Interviewer: The target is an S1 motif domain-containing protein from Pseudonocardia: MSEPHRSTPEQAWQQFLTDQCGRAPIEGVVTSVVPFGAFVRLGGGVDGILHISEWAREPQPGEIVTVRIIALDLTRRRVGLTTA

The starting antibody Fv is: VH: EVQLVESGGGLVQPGRSLRLSCTASGFTFSDYSMSWVRQAPGKGLEWVAEIRNKKKSYHTEYAESVKGRFTISRDDSKSIVYLQMNSLRTEDTALYYCTRVDYDSDLSSDFKQGAMDVWGKGTTVTVSS VL: DIQMTQSPSSVSASVGDRVTITCRASQSIDDALNWYQQKPGKAPKLLIYAADRLESGVPSRFSGSGSGTDFTLTISSLQPEDFASYFCQQTWSYPVTFGGGTKVEME

Computed backbone of the complex, before any changes:
């Protein structure tokens, strides 16, 4: 039986990339909407951008959206999103 | 060659109207948002208005200083963006630039986040009594 | 509205100098910051977008950095064609706003 491991922010980001990269729809919460897209909190300290070109209607702050990861920005530790 | 050419500037008295035009060429105009940016003599840059593409229902936004007086519009069939300027004031005196605004870059390449990647040479509006 | 405070307002420099220009936002704008170059009598030209991404055709001596509220544009070795005014711009919220500009002029 393994104890829960408390990850550093770096380790959490690396684990998120391993688990989620490019495959399954995930849920996130819209945190802000800006002229070029919407910022989405994905959990585990990971944020993404749902680009304005990827939505049919503008999401609202606080809205739960279902998204898929389509790009990685390793420098910014941020992911590019599209709708699922 | 990507190009924006502004026209319609001139000398007018306060309270009068002008319509600026910006003719676009060398790119698919209907895919892009467009804006107007002005620069008073010897001053910095001031954003005036923006109009989104058809996919975003031609949504418009305005600087507070021009809201209710200026109207941005576009004609995709002619590749032209307009700025109708009503109730002109002396503080509207400036060189007016047409800009292309890039919101819709391919996600497999660099995302420009609304950068103004093409500018015209500008057209001068002078409002003086 | 998000105010962009740019400094210095002017700098005198010589060819070969390293020049650093700063831009401060009145609230966090994440990386939604662009840099433009404007030569006298000419339209602005995009140099840097998204804080640190170099526009195509712009020489690599230009670089951008920062996120949140504090941003810098660096010219690593000033060339004769780099004497110009430089403006930052935020696109985080409407109204879109520019910094007041920095004039880089020959010493």
């Amino acid at each position: 039986m393994s104890e829960p491991h408390r990850s550093t922010p770096e380790q959490a980001w690396q684990q998120f990339l391993t688990d989620q990269c490019g495959r399954a729809p995930i849920e996130g919460v819209v945190t802000s909407v800006v002229p070029f897209g919407a910022f989405v909190r994905l959990g585990g300290g990971v944020d993404g951008i749902l680009h304005i070109s990827e939505w049919a209607r503008e999401p609202q702050p606080g809205e739960i959206v279902t998204v898929r990861i389509i790009a990685l920005d390793l420098t910014r530790r941020r992911v590019g999103l599209t709708t699922a | 060659e990507v190009q924006l050419v502004e026209s319609g500037g001139g000398l007018v008295q306060p309270g009068r109207s002008l319509r600026l035009s910006c003719t676009a060429s060398g790119f698919t105009f209907s895919d892009y948002s467009m804006s107007w940016v002005r620069q008073a003599p010897g001053k910095g840059l001031e954003w005036v208005a923006e109009i989104r593409n058809k996919k975003k229902s031609y949504h418009t936004e305005y600087a507070e200083s021009v809201k209710g007086r200026f109207t941005i519009s576009r004609d995709d069939s002619k590749s032209i963006v307009y700025l109708q300027m009503n109730s002109l004031r002396t503080e509207d005196t400036a060189l007016y630039y047409c800009t292309r605004v890039d919101y819709d870059s391919d996600l497999s390449s660099d995302f420009k986040q609304g950068a103004m990647d093409v500018w015209g040479k500008g057209t001068t509006v002078t409002v003086s009594s | 509205d998000i105010q962009m405070t740019q400094s210095p307002s002017s700098v005198s420099a010589s060819v070969g100098d390293r020049v650093t220009i700063t831009c401060r936002a009145s609230q966090s704008i994440d990386d939604a910051l662009n840099w433009y170059q404007q030569k006298p009598g000419k339209a602005p030209k995009l140099l840097i977008y998204a804080a640190d991404r170099l526009e195509s055709g712009v020489p690599s001596r230009f670089s951008g950095s920062g996120s949140g509220t504090d941003f810098t544009l660096t010219i690593s070795s000033l060339q004769p064609e780099d004497f110009a005014s430089y403006f930052c711009q935020q696109t985080w919220s409407y109204p879109v706003t520019f910094g007041g500009g920095t004039k880089v002029e020959m010493e």

Designer: All structures and binding outcomes here are predictions, with no measurements behind them.

Interviewer: With the binder's heavy (H:) and light (L:) chains each numbered sequentially, what comes of H: lysine 56 to isoleucine together with L: alanine 50 to tyrosine?

Designer: The pair is predicted to be neutral, so the start remains the incumbent. H:Ile56 still touches target Ile52 but loses lysine's hydrogen bond to its backbone. L:Tyr50 keeps a backbone hydrogen bond to target Arg76, adds packing there and hydrogen-bonds to Arg78, which loses its salt bridge with L:Asp31. Gains and losses may cancel.

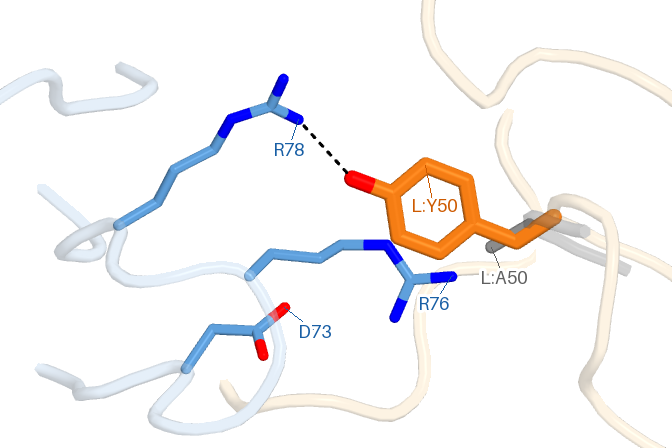
L: alanine 50 to tyrosine, with the old side chain gray, the new one orange, and target Asp73, Arg76 and Arg78 blue. The close-ups each come from a single predicted structure, whose polar contacts are dashed; the discussion ignores those that don't recur across predictions.

Interviewer: What about H: glutamine 113 to arginine, in CDR-H3?

Designer: It is predicted to boost binding and is carried forward. Both residues lie against target Phe36. L:Trp92 gains contact with target Ser32, while H:Lys55 loses a hydrogen bond to target Ser53. The arginine sits near the target's similarly charged Arg76 and Arg78, so the gain is not readily explained.

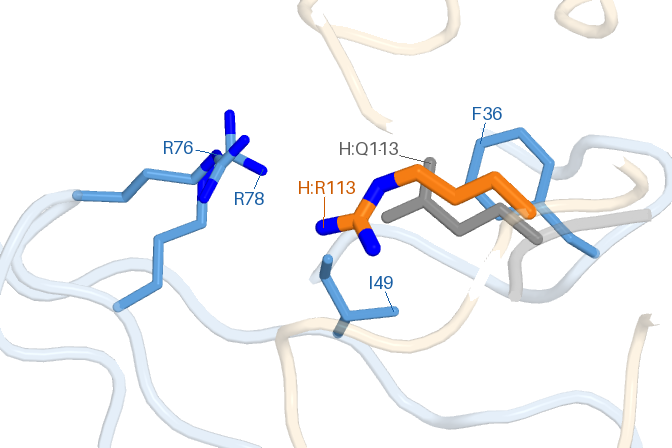
H: glutamine 113 to arginine, with target Phe36, Ile49, Arg76 and Arg78.

Interviewer: And L: tryptophan 92 to valine?

Designer: That variant is a poorer predicted binder than the incumbent. The CDR-L3 tryptophan covers target Ser32, Val34 and Phe39. Valine keeps Val34 and picks up Phe36 but loses the others, suggesting that this patch needs a broad ring to span it.

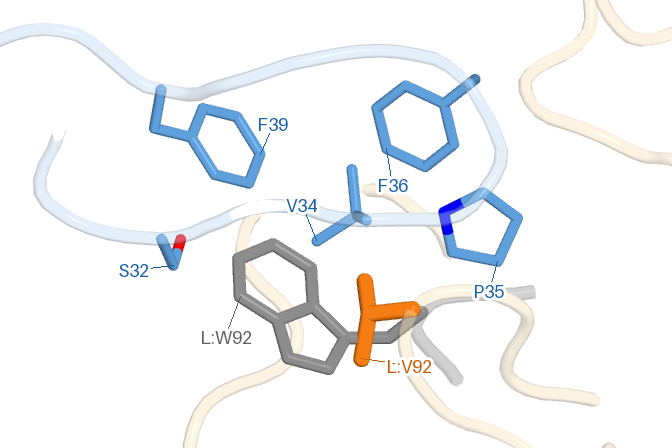
L: tryptophan 92 to valine, with target Ser32, Val34, Phe36 and Phe39.

Interviewer: How does H: serine 109 to valine fare?

Designer: It is predicted to be beneficial, and this variant becomes the incumbent. Serine at this CDR-H3 position meets only target Asp73, whereas valine also reaches Ala71 and Leu72. Its methyl groups probably suit that largely nonpolar stretch of strand better than a hydroxyl does.

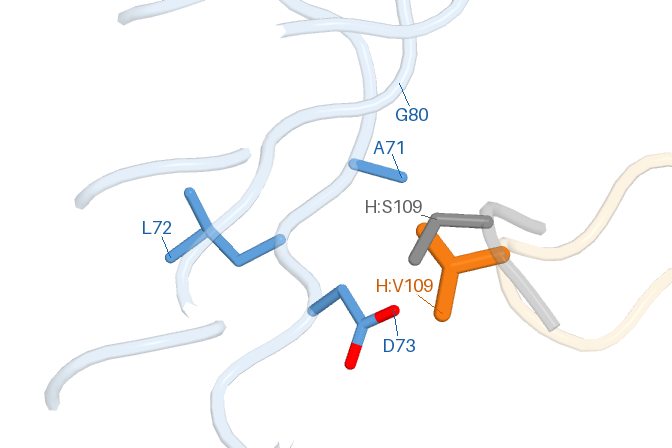
H: serine 109 to valine, with target Ala71, Leu72 and Asp73.

Interviewer: What does L: alanine 50 to valine do in CDR-L2?

Designer: It is predicted to diminish binding, so alanine stays. Either residue hydrogen-bonds to target Arg76 through its own backbone, and valine's extra bulk adds no contact. Branching close to the backbone may fit badly, though the contacts do not establish that.

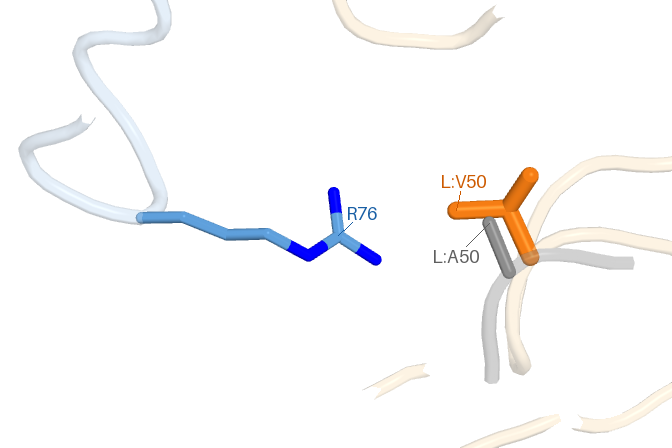
L: alanine 50 to valine, beside target Arg76.

Interviewer: And L: threonine 91 to glycine, in CDR-L3?

Designer: The edit is predicted to be deleterious. Both residues only graze target Pro35 and Phe36. Elsewhere, H:Ser105 replaces H:Leu107 against target His51, and H:Asp110 loses a salt bridge to target Arg76. Threonine may act indirectly, by supporting neighbouring loops.

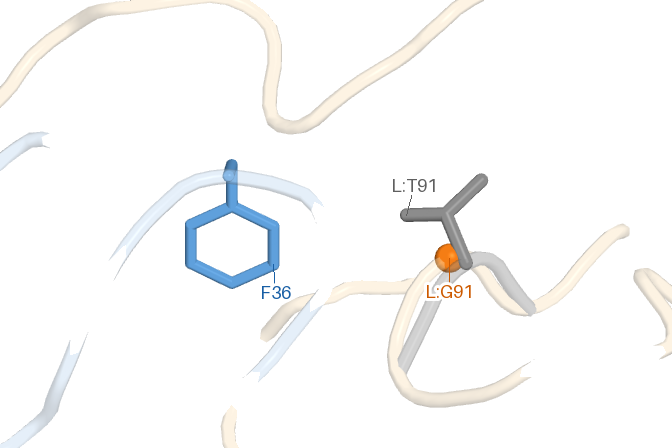
L: threonine 91 to glycine, near target Phe36.

Interviewer: What happens with L: aspartate 52 to glutamate?

Designer: The result is a poorer predicted binder. Either acid in this CDR-L2 position forms a salt bridge with target Arg76, so the contacts leave the drop unexplained. Perhaps the longer, more flexible side chain is costlier to hold in place.

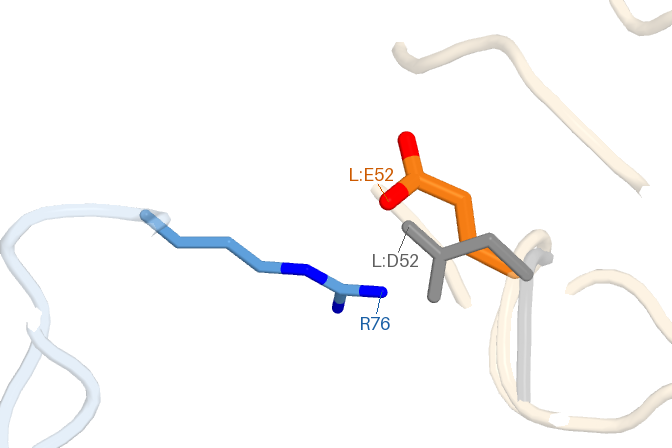
L: aspartate 52 to glutamate, beside target Arg76.

Interviewer: How about L: serine 93 to tryptophan?

Designer: Binding is predicted to diminish. The CDR-L3 serine hardly reaches target Pro35, while tryptophan rests on both Val34 and Pro35. H:Lys56 also gains a salt bridge to target Glu58. These additions do not account for the loss, a reminder that more contact need not mean a better fit.

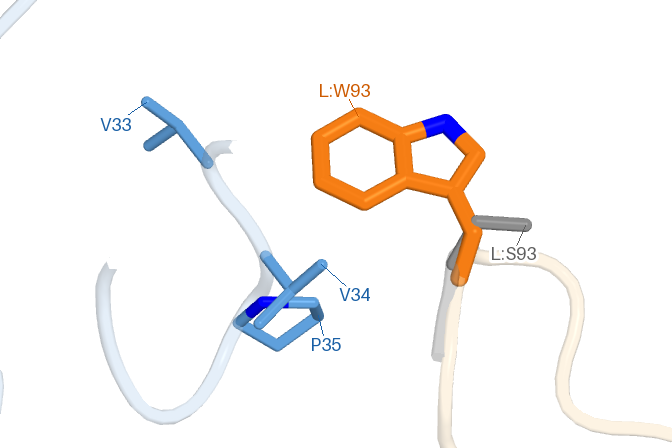
L: serine 93 to tryptophan, with target Val33, Val34 and Pro35.

Interviewer: And L: arginine 53 to threonine, in CDR-L2?

Designer: That is predicted to be deleterious. In the incumbent, this arginine hydrogen-bonds to target Thr75 while lying near target Arg76. Threonine removes the like-charge pairing but makes no lasting contact, so arginine's reach seems to outweigh any repulsion.

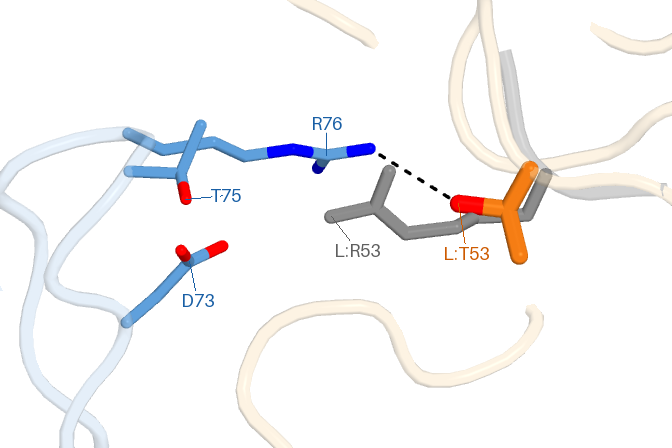
L: arginine 53 to threonine, with target Asp73, Thr75 and Arg76.

Interviewer: What of H: phenylalanine 111 to histidine?

Designer: It makes a poorer predicted binder. The CDR-H3 phenylalanine nestles among target Phe36, Ile49 and His51. Histidine loses Ile49, and the bridge from H:Asp110 to target Arg76 also goes. A smaller, more polar ring probably fills this hydrophobic site less well.

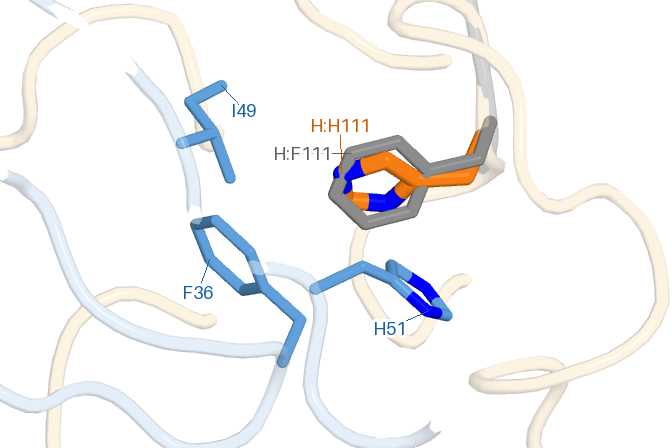
H: phenylalanine 111 to histidine, with target Phe36, Ile49 and His51.

Interviewer: In the same loop, what about H: leucine 107 to isoleucine?

Designer: The prediction is neutral, and leucine is retained. Both isomers lean on target His51, which appears indifferent to where the side chain branches.

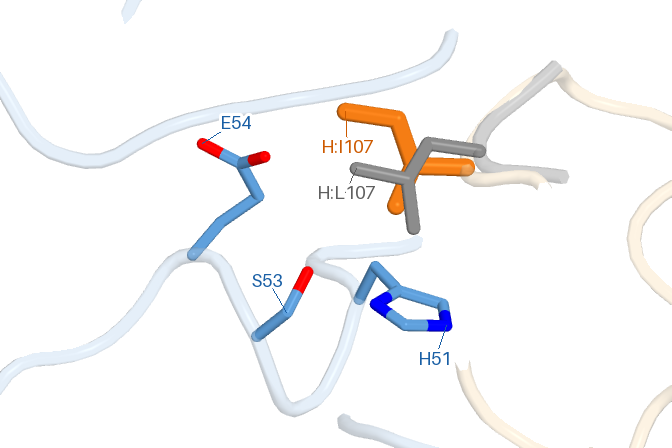
H: leucine 107 to isoleucine, with target His51, Ser53 and Glu54.

Interviewer: How does L: aspartate 31 to glutamate fare in CDR-L1?

Designer: It is predicted to diminish binding. Glutamate keeps the salt bridges to target Arg76 and Arg78 and adds packing on Arg76. However, H:Asp110 loses its bridge to that arginine, and H:Ser105 replaces H:Leu107 at target His51. The extra length may unsettle the surrounding charge network.

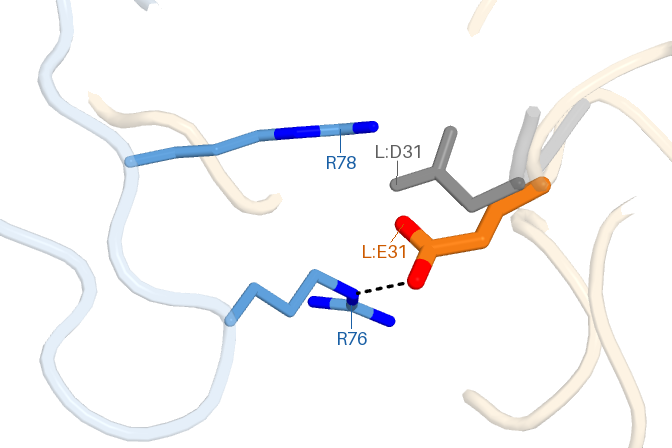
L: aspartate 31 to glutamate, with target Arg76 and Arg78.

Interviewer: And H: valine 109 to leucine?

Designer: It is predicted to be neutral, so the incumbent keeps valine. Leucine retains target Ala71, Leu72 and Asp73 and extends to Ile49, Arg78, Val79 and Gly80. Valine apparently already captures the useful packing here.

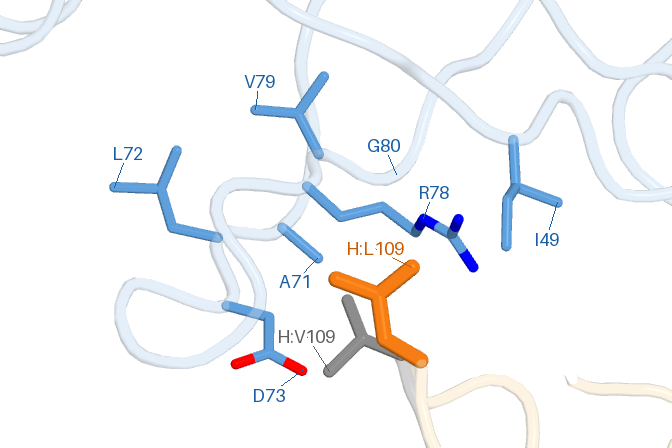
H: valine 109 to leucine, with target Ile49, Ala71 to Asp73, and Arg78 to Gly80.

Interviewer: What comes of combining L: aspartate 30 to alanine with L: alanine 50 to tyrosine?

Designer: This variant is a far poorer predicted binder. L:Ala30 gives up aspartate's packing on target Phe39 and its salt bridge to Arg78. L:Tyr50 touches Arg78 but lacks the backbone hydrogen bond to target Arg76, which also loses its bridge with L:Asp31. H:Asp110 gains a bridge to Arg78. Since tyrosine was tolerated in the earlier pair, removing the acid is the likelier cause, but neither edit is isolated.

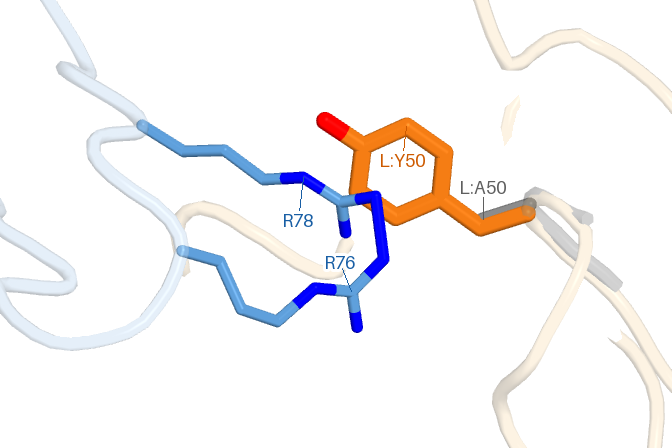
L: alanine 50 to tyrosine, with target Arg76 and Arg78.

Interviewer: What about H: arginine 113 to tyrosine?

Designer: It is predicted to be strongly deleterious. Tyrosine stays against target Phe36 and replaces the like-charge pairings with a hydrogen bond to target Arg78, which looks favorable locally. Yet H:Leu107 leaves target His51 and H:Asp110 parts from target Arg76, hinting at a wider shift in CDR-H3.

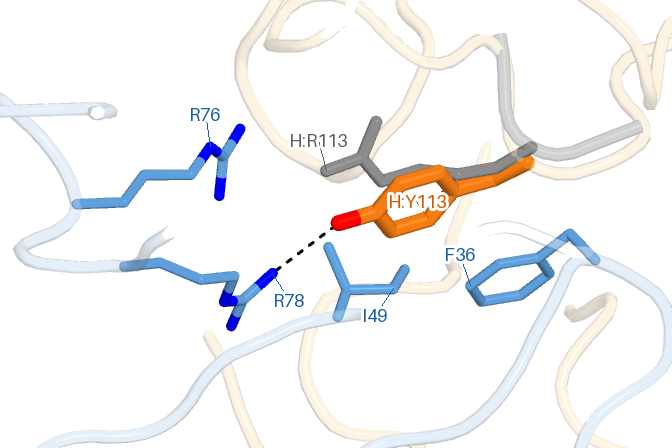
H: arginine 113 to tyrosine, with target Phe36, Ile49, Arg76 and Arg78.

Interviewer: And H: arginine 113 to glutamine?

Designer: Restoring the starting residue is predicted to diminish binding sharply. Contact with target Phe36 persists, but H:Leu107 and H:Asp110 lose the same partners as with tyrosine. Arginine may help organize this acid-rich loop in a way neither uncharged replacement can.

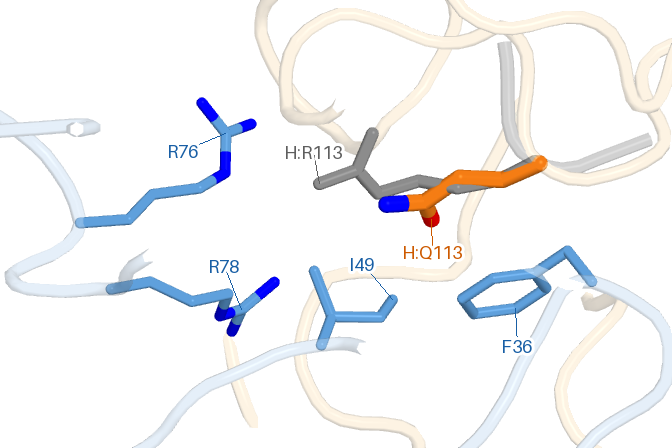
H: arginine 113 to glutamine, with target Phe36, Ile49, Arg76 and Arg78.

Interviewer: How do H: aspartate 104 to glycine and H: aspartate 106 to glycine fare together?

Designer: They give a better predicted binder, the new incumbent. H:Asp104 only skims target His51, Ile52 and Ser53, and H:Asp106 has no stable target partner. Both glycines make backbone hydrogen bonds to His51, and H:Gly106 also bonds to Ser53. Glycine's flexibility may let CDR-H3 settle closer, though neither edit can be credited alone. H:Leu107 loses His51 and H:Asp110 loses target Arg76 here too, so those contacts seem dispensable and cannot by themselves explain the earlier declines.

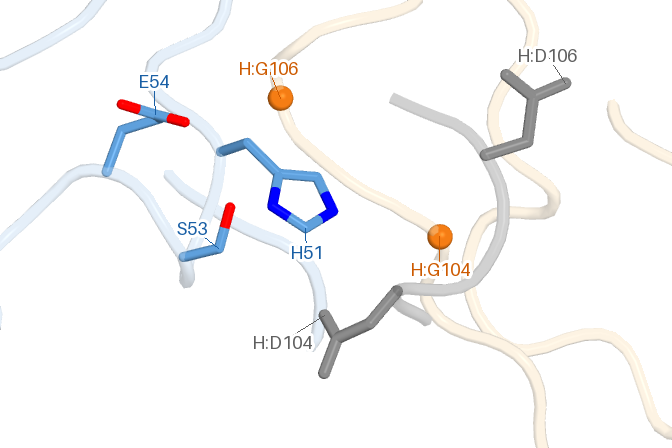
H: aspartate 104 to glycine and H: aspartate 106 to glycine, with the old binder overlaid on the new pose beside target His51, Ser53 and Glu54.

Interviewer: Which design comes out best overall?

Designer: That variant, carrying H:Gly104, H:Gly106, H:Val109 and H:Arg113. It is a far better predicted binder than the start, with a confidently modelled interface. Its sequence is: VH: EVQLVESGGGLVQPGRSLRLSCTASGFTFSDYSMSWVRQAPGKGLEWVAEIRNKKKSYHTEYAESVKGRFTISRDDSKSIVYLQMNSLRTEDTALYYCTRVDYGSGLSVDFKRGAMDVWGKGTTVTVSS VL: DIQMTQSPSSVSASVGDRVTITCRASQSIDDALNWYQQKPGKAPKLLIYAADRLESGVPSRFSGSGSGTDFTLTISSLQPEDFASYFCQQTWSYPVTFGGGTKVEME

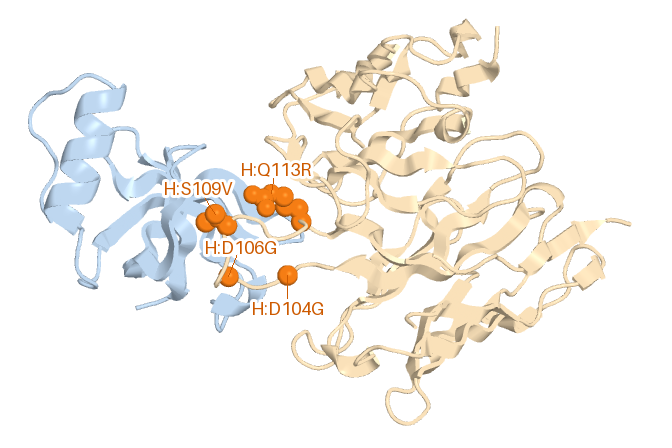
The whole final complex, with the target pale blue, the binder pale orange, and side chains that differ from the start as orange spheres.

Interviewer: What does this target want from a binder?

Designer: The predictions favor aromatic cover for its hydrophobic surface: L:Trp92 over target Val34 and Phe39, L:Tyr94 and H:Tyr103 on Pro35, and H:Phe111 among Phe36, Ile49 and His51. They favor short acids, L:Asp30, L:Asp31 and L:Asp52, around target Arg76 and Arg78, with L:Ala50 bonding through its backbone. H:Arg52 and H:Lys56 hydrogen-bond to the target backbone at Pro35 and Ile52, and L:Arg53 pairs with target Asp73 in the final model.

In CDR-H3, they favor the glycine pair beside target His51 and Ser53, valine or leucine at H:109 against target Ala71 and Leu72, and arginine at H:113 despite the positive charges nearby.

They argue against shrinking L:Trp92 or H:Phe111, lengthening L:Asp31 or L:Asp52, and replacing L:Arg53 or H:Arg113 just to relieve apparent repulsion. Valine at L:50, glycine at L:91, tryptophan at L:93 and probably the loss of L:Asp30 are also disfavored.